# A nanobody interface with the HigA antidote protein

The target was a HigA family addiction module antidote protein.

Target sequence: MTTIQGVDPKMIANNLEPAFPTHPGVILKEEIEYRGISQCKLAEQMGIAYSALNEILNGRRPLTEKTALLFEAALGVEVEPLLSLQTRFNIRKMREDVLFQERLNSIRVVYHVNK

Starting nanobody, numbered sequentially along the chain: QVQLQESGGGLVQAGGSLRLSCAASERTLRYYNMGWFRQGPGKEREFAAAIDRRGRSTYYADSVKGRFTISRDNDKNTVYLQMNSLKPDDTAVYYCAASLEPASVFQQPGFPADYWGQGTQVTVSS

Predicted starting complex, target first:
Amino acid sequence: MTTIQGVDPKMIANNLEPAFPTHPGVILKEEIEYRGISQCKLAEQMGIAYSALNEILNGRRPLTEKTALLFEAALGVEVEPLLSLQTRFNIRKMREDVLFQERLNSIRVVYHVNK
Amino acid sequence: QVQLQESGGGLVQAGGSLRLSCAASERTLRYYNMGWFRQGPGKEREFAAAIDRRGRSTYYADSVKGRFTISRDNDKNTVYLQMNSLKPDDTAVYYCAASLEPASVFQQPGFPADYWGQGTQVTVSS
Repeated sequence: MTTIQGVDPKMIANNLEPAFPTHPGVILKEEIEYRGISQCKLAEQMGIAYSALNEILNGRRPLTEKTALLFEAALGVEVEPLLSLQTRFNIRKMREDVLFQERLNSIRVVYHVNK
Repeated sequence: QVQLQESGGGLVQAGGSLRLSCAASERTLRYYNMGWFRQGPGKEREFAAAIDRRGRSTYYADSVKGRFTISRDNDKNTVYLQMNSLKPDDTAVYYCAASLEPASVFQQPGFPADYWGQGTQVTVSS
């Protein structure tokens, strides 16, 4: 059985996650705007469709490992924090999905660890 | 990998001032939102101040508003915490933190920053 022992029950009970999930595209879009980089030229340099780039930057398409590495090559940004942000965004959205939460609540743990 | 390095801590009398600095030598901080946290004796680490990556917005814990000022200098790759009117209750280890999440959410309990510094001790004597 793998349980979360030692975790502060107040934190678990309160579910204190960031109020707004941040899609990594928000960070990338702001950095691109700060540098004055054209999205069209960036997409060309990265070898991806402009629509794919635009969808990532506007949070409509997830950042994958492949595209994160392309952003690293083009902009020098760090891959791992961006992918961590995408993961956190995805989990938060699933936790806010009422139908999915109802499904999760109907599931019962039938094992307690041993070994 | 790259660690944040705080400096500027020390001993100061109540009512005095200190300026803390946080820098990284191998990594630009320009696209990170930055913050300061502190941990007093026997207490949990708590939020003190945060600044967005472009320096447009700042956020402060109620306990330090009006006395502390966070700022950044992206050309020097450094974040500062100017601490004025220091009180004995401000005695703590002060930690610099970096995150891609908005500066406005640094104050949430248990906030998981991407990078943390080693800490610098600030001691305020009465």

All structures and outcomes here came from computation, and none was measured in an assay.

## The CDR1 and CDR3 loops

The first step made the edit Y31N in CDR1. This variant was predicted to perform better than the starting design. Tyr31 had rested against target Val77, whereas Asn31 met target Ile27 and hydrogen-bonded to target Glu31. The binder shifted, bringing its Pro102 against target Ala19 and its Asp114 against target Pro81. A hydrogen-bond donor near that glutamate may explain the gain, and the variant became the current lead.

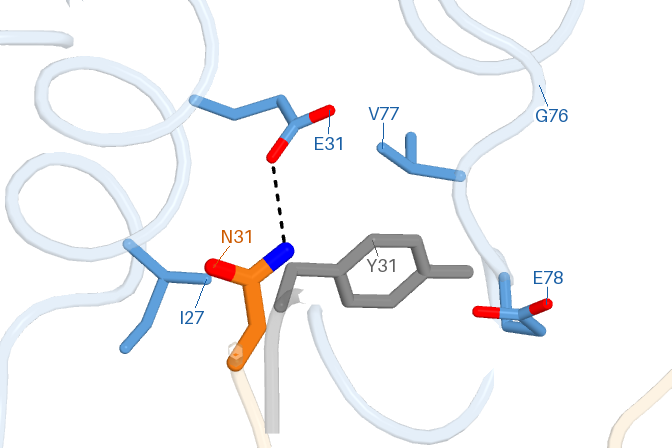
Y31N near target Ile27, Glu31 and Val77, with the old side chain gray, the new one orange and target residues blue. Dashes in these pictures mark polar contacts in a single prediction; some don't hold up in repeat predictions, and the text doesn't count them.

The second step introduced N31A, E101L and P102G, and modelled binding became far looser. No reliable placement emerged for this variant. In the lead, binder Glu101 formed a salt bridge with target Arg88, so the edits removed that charge along with the Asn31 amide and the Pro102 ring. Any of these losses could have contributed.

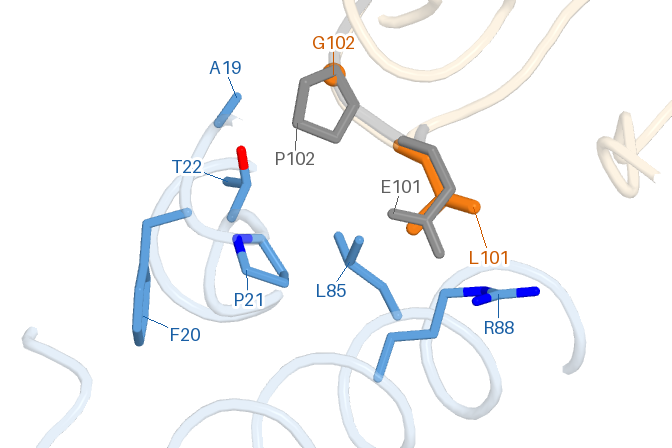
E101L and P102G laid onto the earlier pose, near target Ala19, Thr22 and Arg88.

Introduced together, R30W, R53Y, E101V and D114V were a large setback for predicted binding. The variant's position was uncertain. Binder Arg30, Arg53 and Glu101 had paired with target Glu31, Glu30 and Arg88, respectively, and uncharged replacements could not supply those salt bridges.

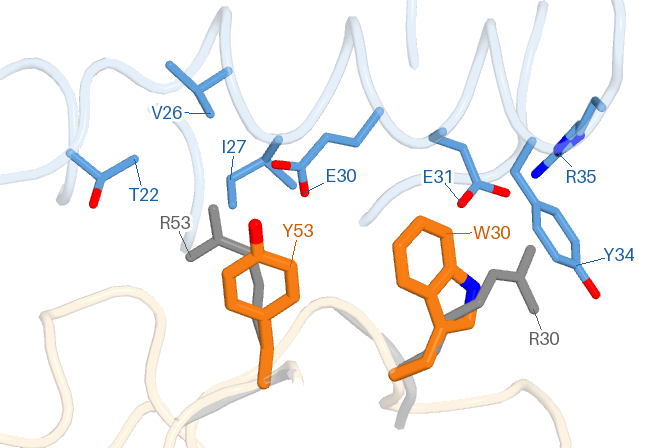
R30W and R53Y laid onto the earlier pose, near target Glu30, Glu31 and Tyr34.

With the current lead as the baseline, Y32H kept predicted affinity about level. Histidine preserved the tyrosine's hydrogen bond to target Glu78. As the binder shifted, its Arg27 gained a salt bridge to target Glu72, while its Asn31 lost hold of target Ile27 and Glu31. Gains and losses may have cancelled, and Tyr32 was retained.

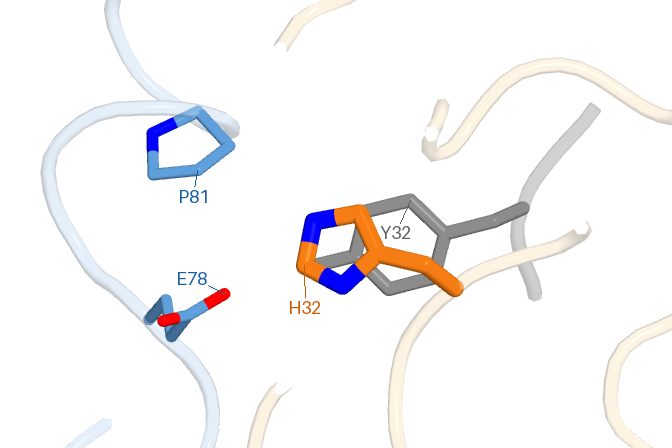
Y32H beside target Glu78 and Pro81.

The next step tried E101L alone, and computed affinity sank far below the current lead. No dependable bound arrangement was found. Leucine is close to glutamate in size but cannot form a salt bridge with target Arg88, which suggested that the charge mattered. This edit alone was enough for a large loss, leaving the effects of N31A and P102G unresolved.

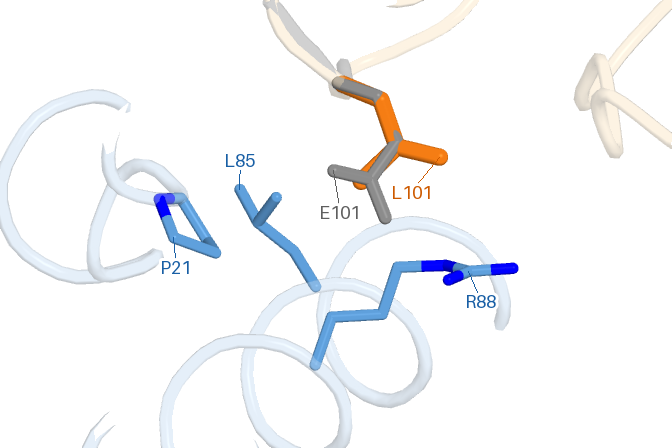
E101L laid onto the earlier pose, near target Pro21, Leu85 and Arg88.

## CDR2 and the target's helical face

Against the current lead, the combination of R30P, R53S, S57R and S104V lost heavily on predicted binding. The complex could not be modelled with confidence. Both replaced arginines had bridged to target glutamates, and proline may also have constrained CDR1. Binder Ser57 and Ser104 had made little or no contact, so the lost arginines were the likelier cause.

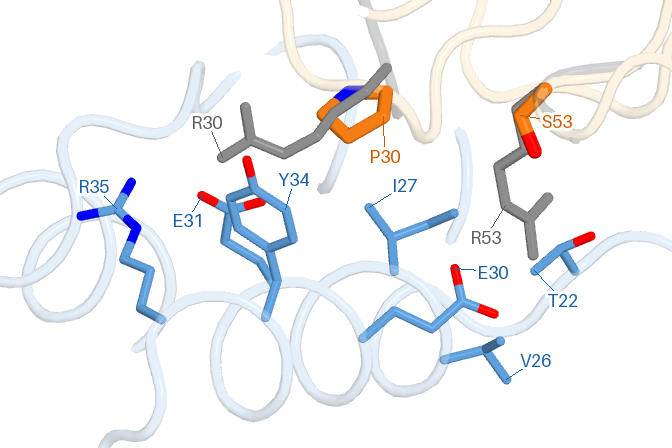
R30P and R53S laid onto the earlier pose, near target Ile27, Glu30 and Glu31.

The variant carrying S57N, L100I, S104F and Y115K was predicted to perform far worse than the current lead. It had no trustworthy placement. Binder Leu100 had nestled against target Pro81, Leu82 and Leu85, and binder Tyr115 against the same proline. Altered branching and an added charge may have disturbed this nonpolar patch, although no edit was isolated.

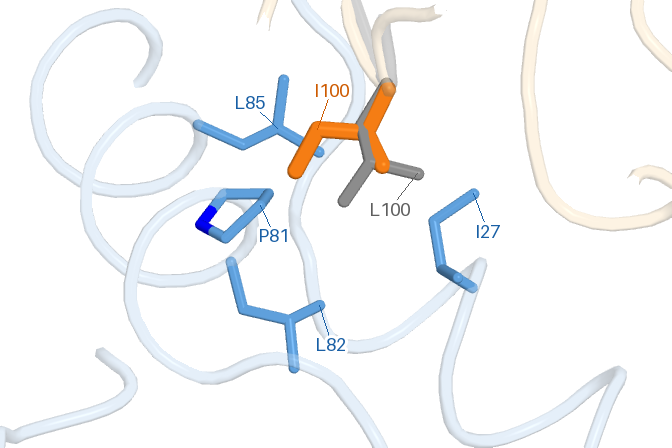
L100I laid onto the earlier pose, among target Ile27, Pro81, Leu82 and Leu85.

With Y32F, R53M, R54Y and L100G, modelled binding was again far looser. The bound geometry was unresolved, but the edits removed the hydroxyl that had bonded to target Glu78, the CDR2 charges that had paired with target Glu30, and the leucine that had covered the nonpolar patch.

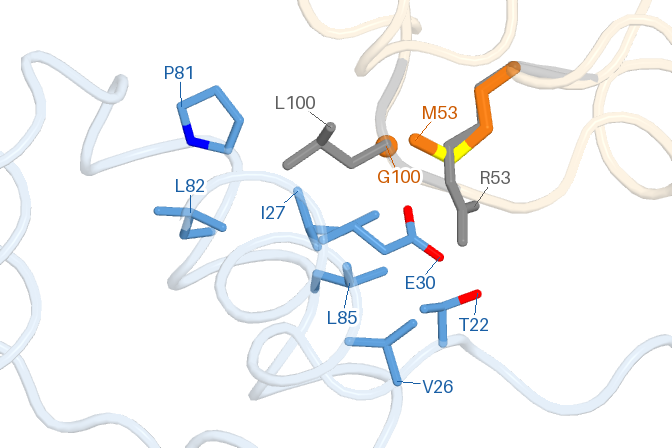
L100G and R53M laid onto the earlier pose, near target Ile27, Glu30 and Leu82.

Together, R54S, Y59R and E101L were a severe setback for expected binding. Once more, no reliable complex emerged. Binder Tyr59 had lacked a stable contact, while binder Arg54 had bridged to target Glu30. Since E101L was so damaging alone, the step revealed little about its companions. The lead still carried only Y31N.

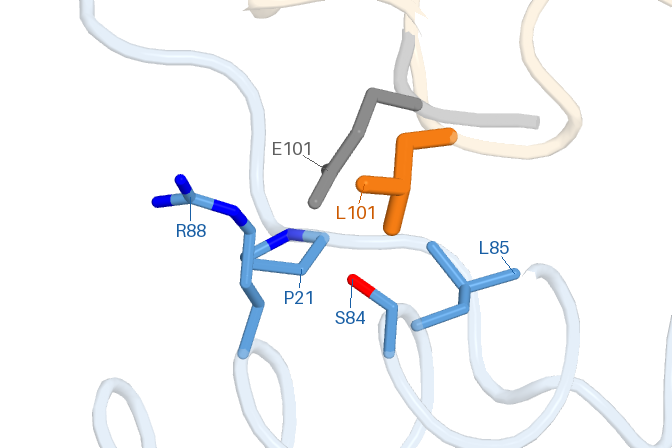
E101L laid onto the earlier pose, near target Ser84, Leu85 and Arg88.

## The target's glutamates and the loop around its Pro21

Relative to the current lead, N31R, N33S and V105F greatly raised predicted affinity. In a shifted pose, binder Arg31 formed salt bridges with target Glu31 and Glu78 and lay against target Ile27 and Val77. Its length and charge appeared to suit this acidic site despite nearby target Arg35. Binder Phe105 reached target Ala19 and Pro21, where valine had made no lasting contact, and binder position 33 stayed out of contact. The credit could not be divided, and all three edits were carried forward.

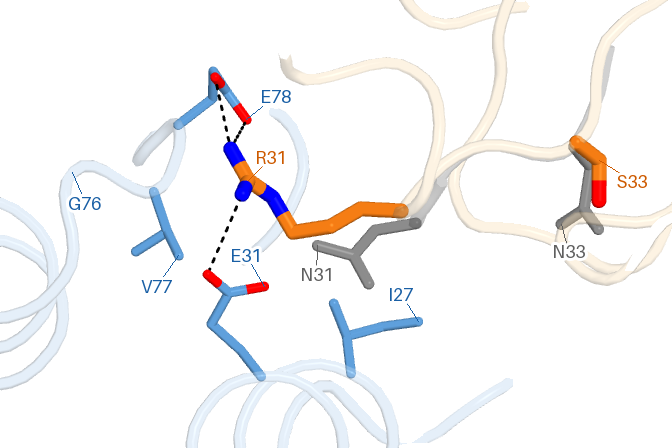
N31R and N33S, with target Ile27, Glu31, Val77 and Glu78.

The R30V variant's computed affinity fell below the new lead. Binder Arg30 had paired with target Glu31 and leaned on target Tyr34, while the short valine made no stable contact. Those interactions apparently outweighed any repulsion from target Arg35, and the arginine stayed.

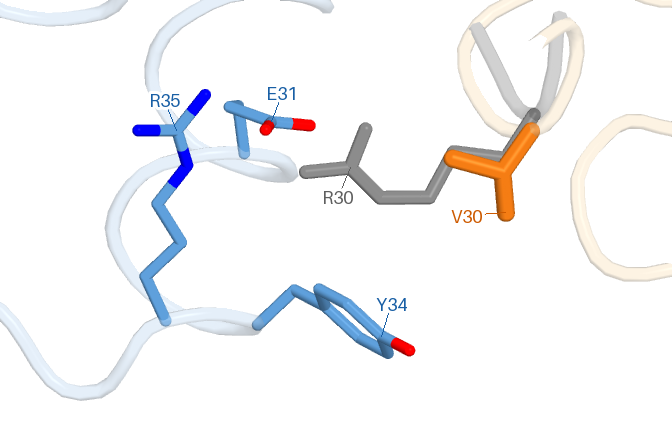
R30V near target Glu31, Tyr34 and Arg35.

## CDR3 and the nonpolar patch

Against the current lead, Q108G roughly tied on predicted binding. Neither glutamine nor glycine at this CDR3 position engaged the target steadily, so there was probably little to lose. The edit was not kept.

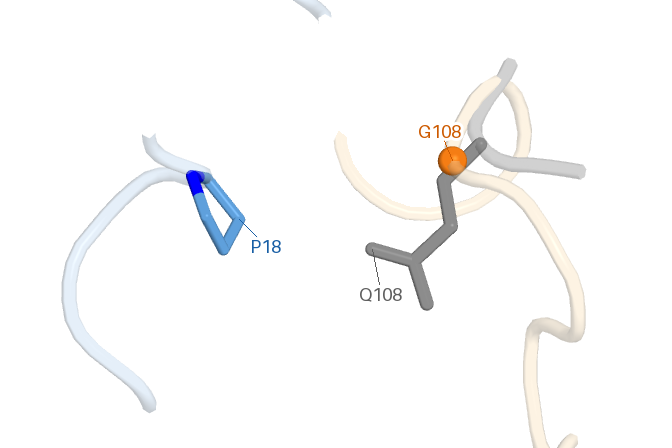
Q108G with target Pro18.

The L100Y variant was predicted to perform worse than the current lead. Tyrosine touched the same target residues as leucine: Ile27, Pro81, Leu82 and Leu85. The contacts therefore did not explain the loss, although a rigid ring with a polar tip may have fitted less well. Leu100 remained.

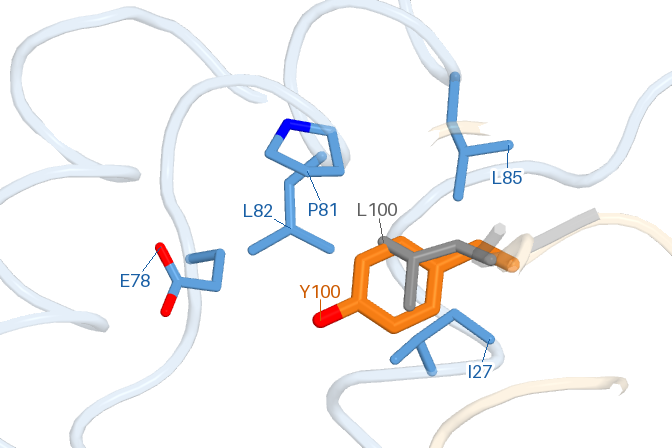
L100Y among target Ile27, Pro81, Leu82 and Leu85.

Introducing Y115K alone gave looser modelled binding. The tyrosine had rested on target Pro81, a common pairing for aromatic rings, whereas lysine found no steady partner. The binder also shifted, and its Arg31 lost the salt bridge to target Glu78. Tyr115, which was kept, may thus have helped orient the whole interface.

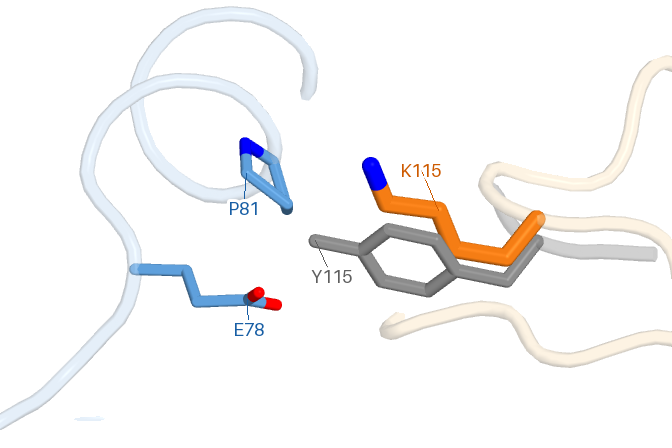
Y115K near target Glu78 and Pro81.

## From the central contacts to the rim

Combined, R30I, R31Y and R53Y were a setback for predicted binding. Binder Ile30 only grazed the target, binder Tyr31 hydrogen-bonded to the backbone of target Glu78 and met target Pro81 and Leu82, and binder Tyr53 lay against target Thr22, Val26 and Ile27. In the shifted pose, this packing apparently failed to make up for the arginines' salt bridges. The lead was unchanged.

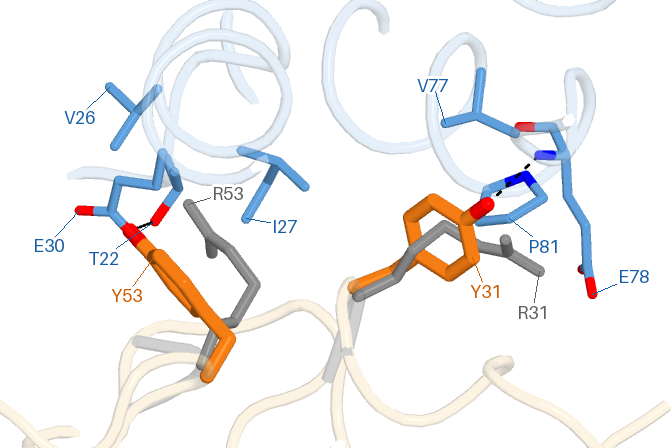
R31Y and R53Y with the old binder laid onto the new pose, near target Ile27, Glu30, Glu78 and Pro81.

With the current lead as the baseline, T28S, P102S, Q108W and A113F raised predicted affinity. Binder Trp108 reached target Met11, a nonpolar contact that neither glutamine nor glycine had made. Among the other binder residues, Ser28 touched target Glu78 more lightly than threonine had, Ser102 brushed target Thr22 as proline had, and position 113 remained out of contact. Tryptophan was a plausible contributor but was never tried alone. All four edits entered the lead.

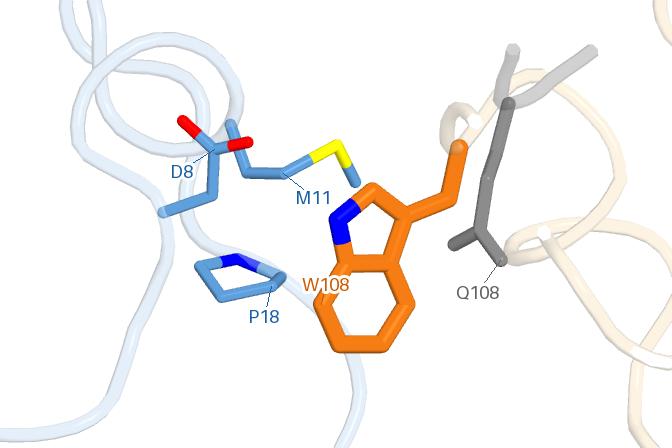
Q108W near target Asp8, Met11 and Pro18.

The S102Q variant's computed affinity dropped far below the current lead. Where serine had only brushed target Thr22, glutamine made a backbone hydrogen bond with it, but the binder moved. Its Asp114 gained a salt bridge to target Arg88, while its Val2 left target Glu78 and its Arg31 lost packing against target Glu31 and Val77. The rearrangement may have cost more than the new bonds returned, and Ser102 was retained.

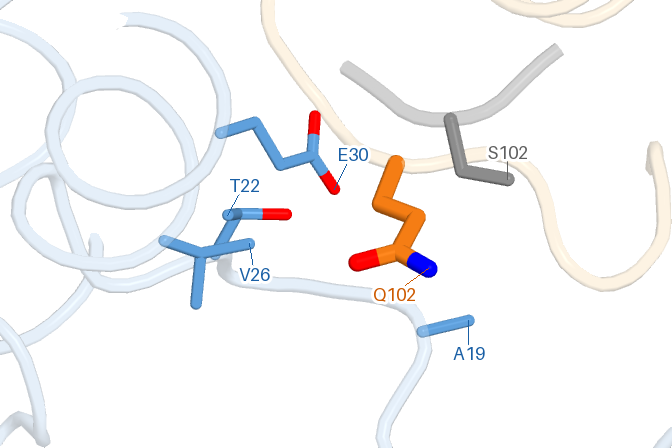
S102Q near target Ala19, Thr22, Val26 and Glu30.

## The interface as a whole

The best design carried T28S, Y31R, N33S, P102S, V105F, Q108W and A113F. It was predicted to bind far better than the start, with a confidently modelled interface.

Final sequence: QVQLQESGGGLVQAGGSLRLSCAASERSLRRYSMGWFRQGPGKEREFAAAIDRRGRSTYYADSVKGRFTISRDNDKNTVYLQMNSLKPDDTAVYYCAASLESASFFQWPGFPFDYWGQGTQVTVSS

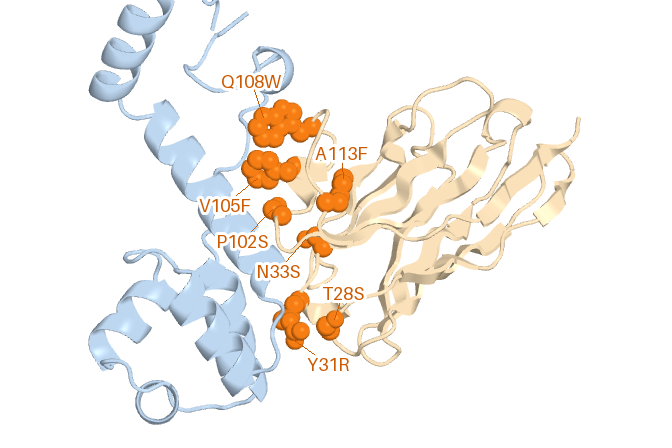
The final complex, with the target pale blue, the binder pale orange and side chains that differ from the start as orange spheres.

The predictions favored complementary charges around a nonpolar center. That meant arginines at binder positions 30, 31 and 53 facing target Glu30, Glu31 and Glu78, a glutamate at binder position 101 for target Arg88, and a hydrogen-bonding ring at binder position 32 for target Glu78. Binder Leu100 suited the patch of target Ile27, Pro81, Leu82 and Leu85, with binder Tyr115 alongside. Large aromatics at binder positions 105 and 108, reaching target Pro21 and Met11, also appeared in favored designs, though only together with other edits.

The predictions disfavored trading the salt bridges for nonpolar side chains, or giving the binder tyrosine at 100, lysine at 115 or glutamine at 102.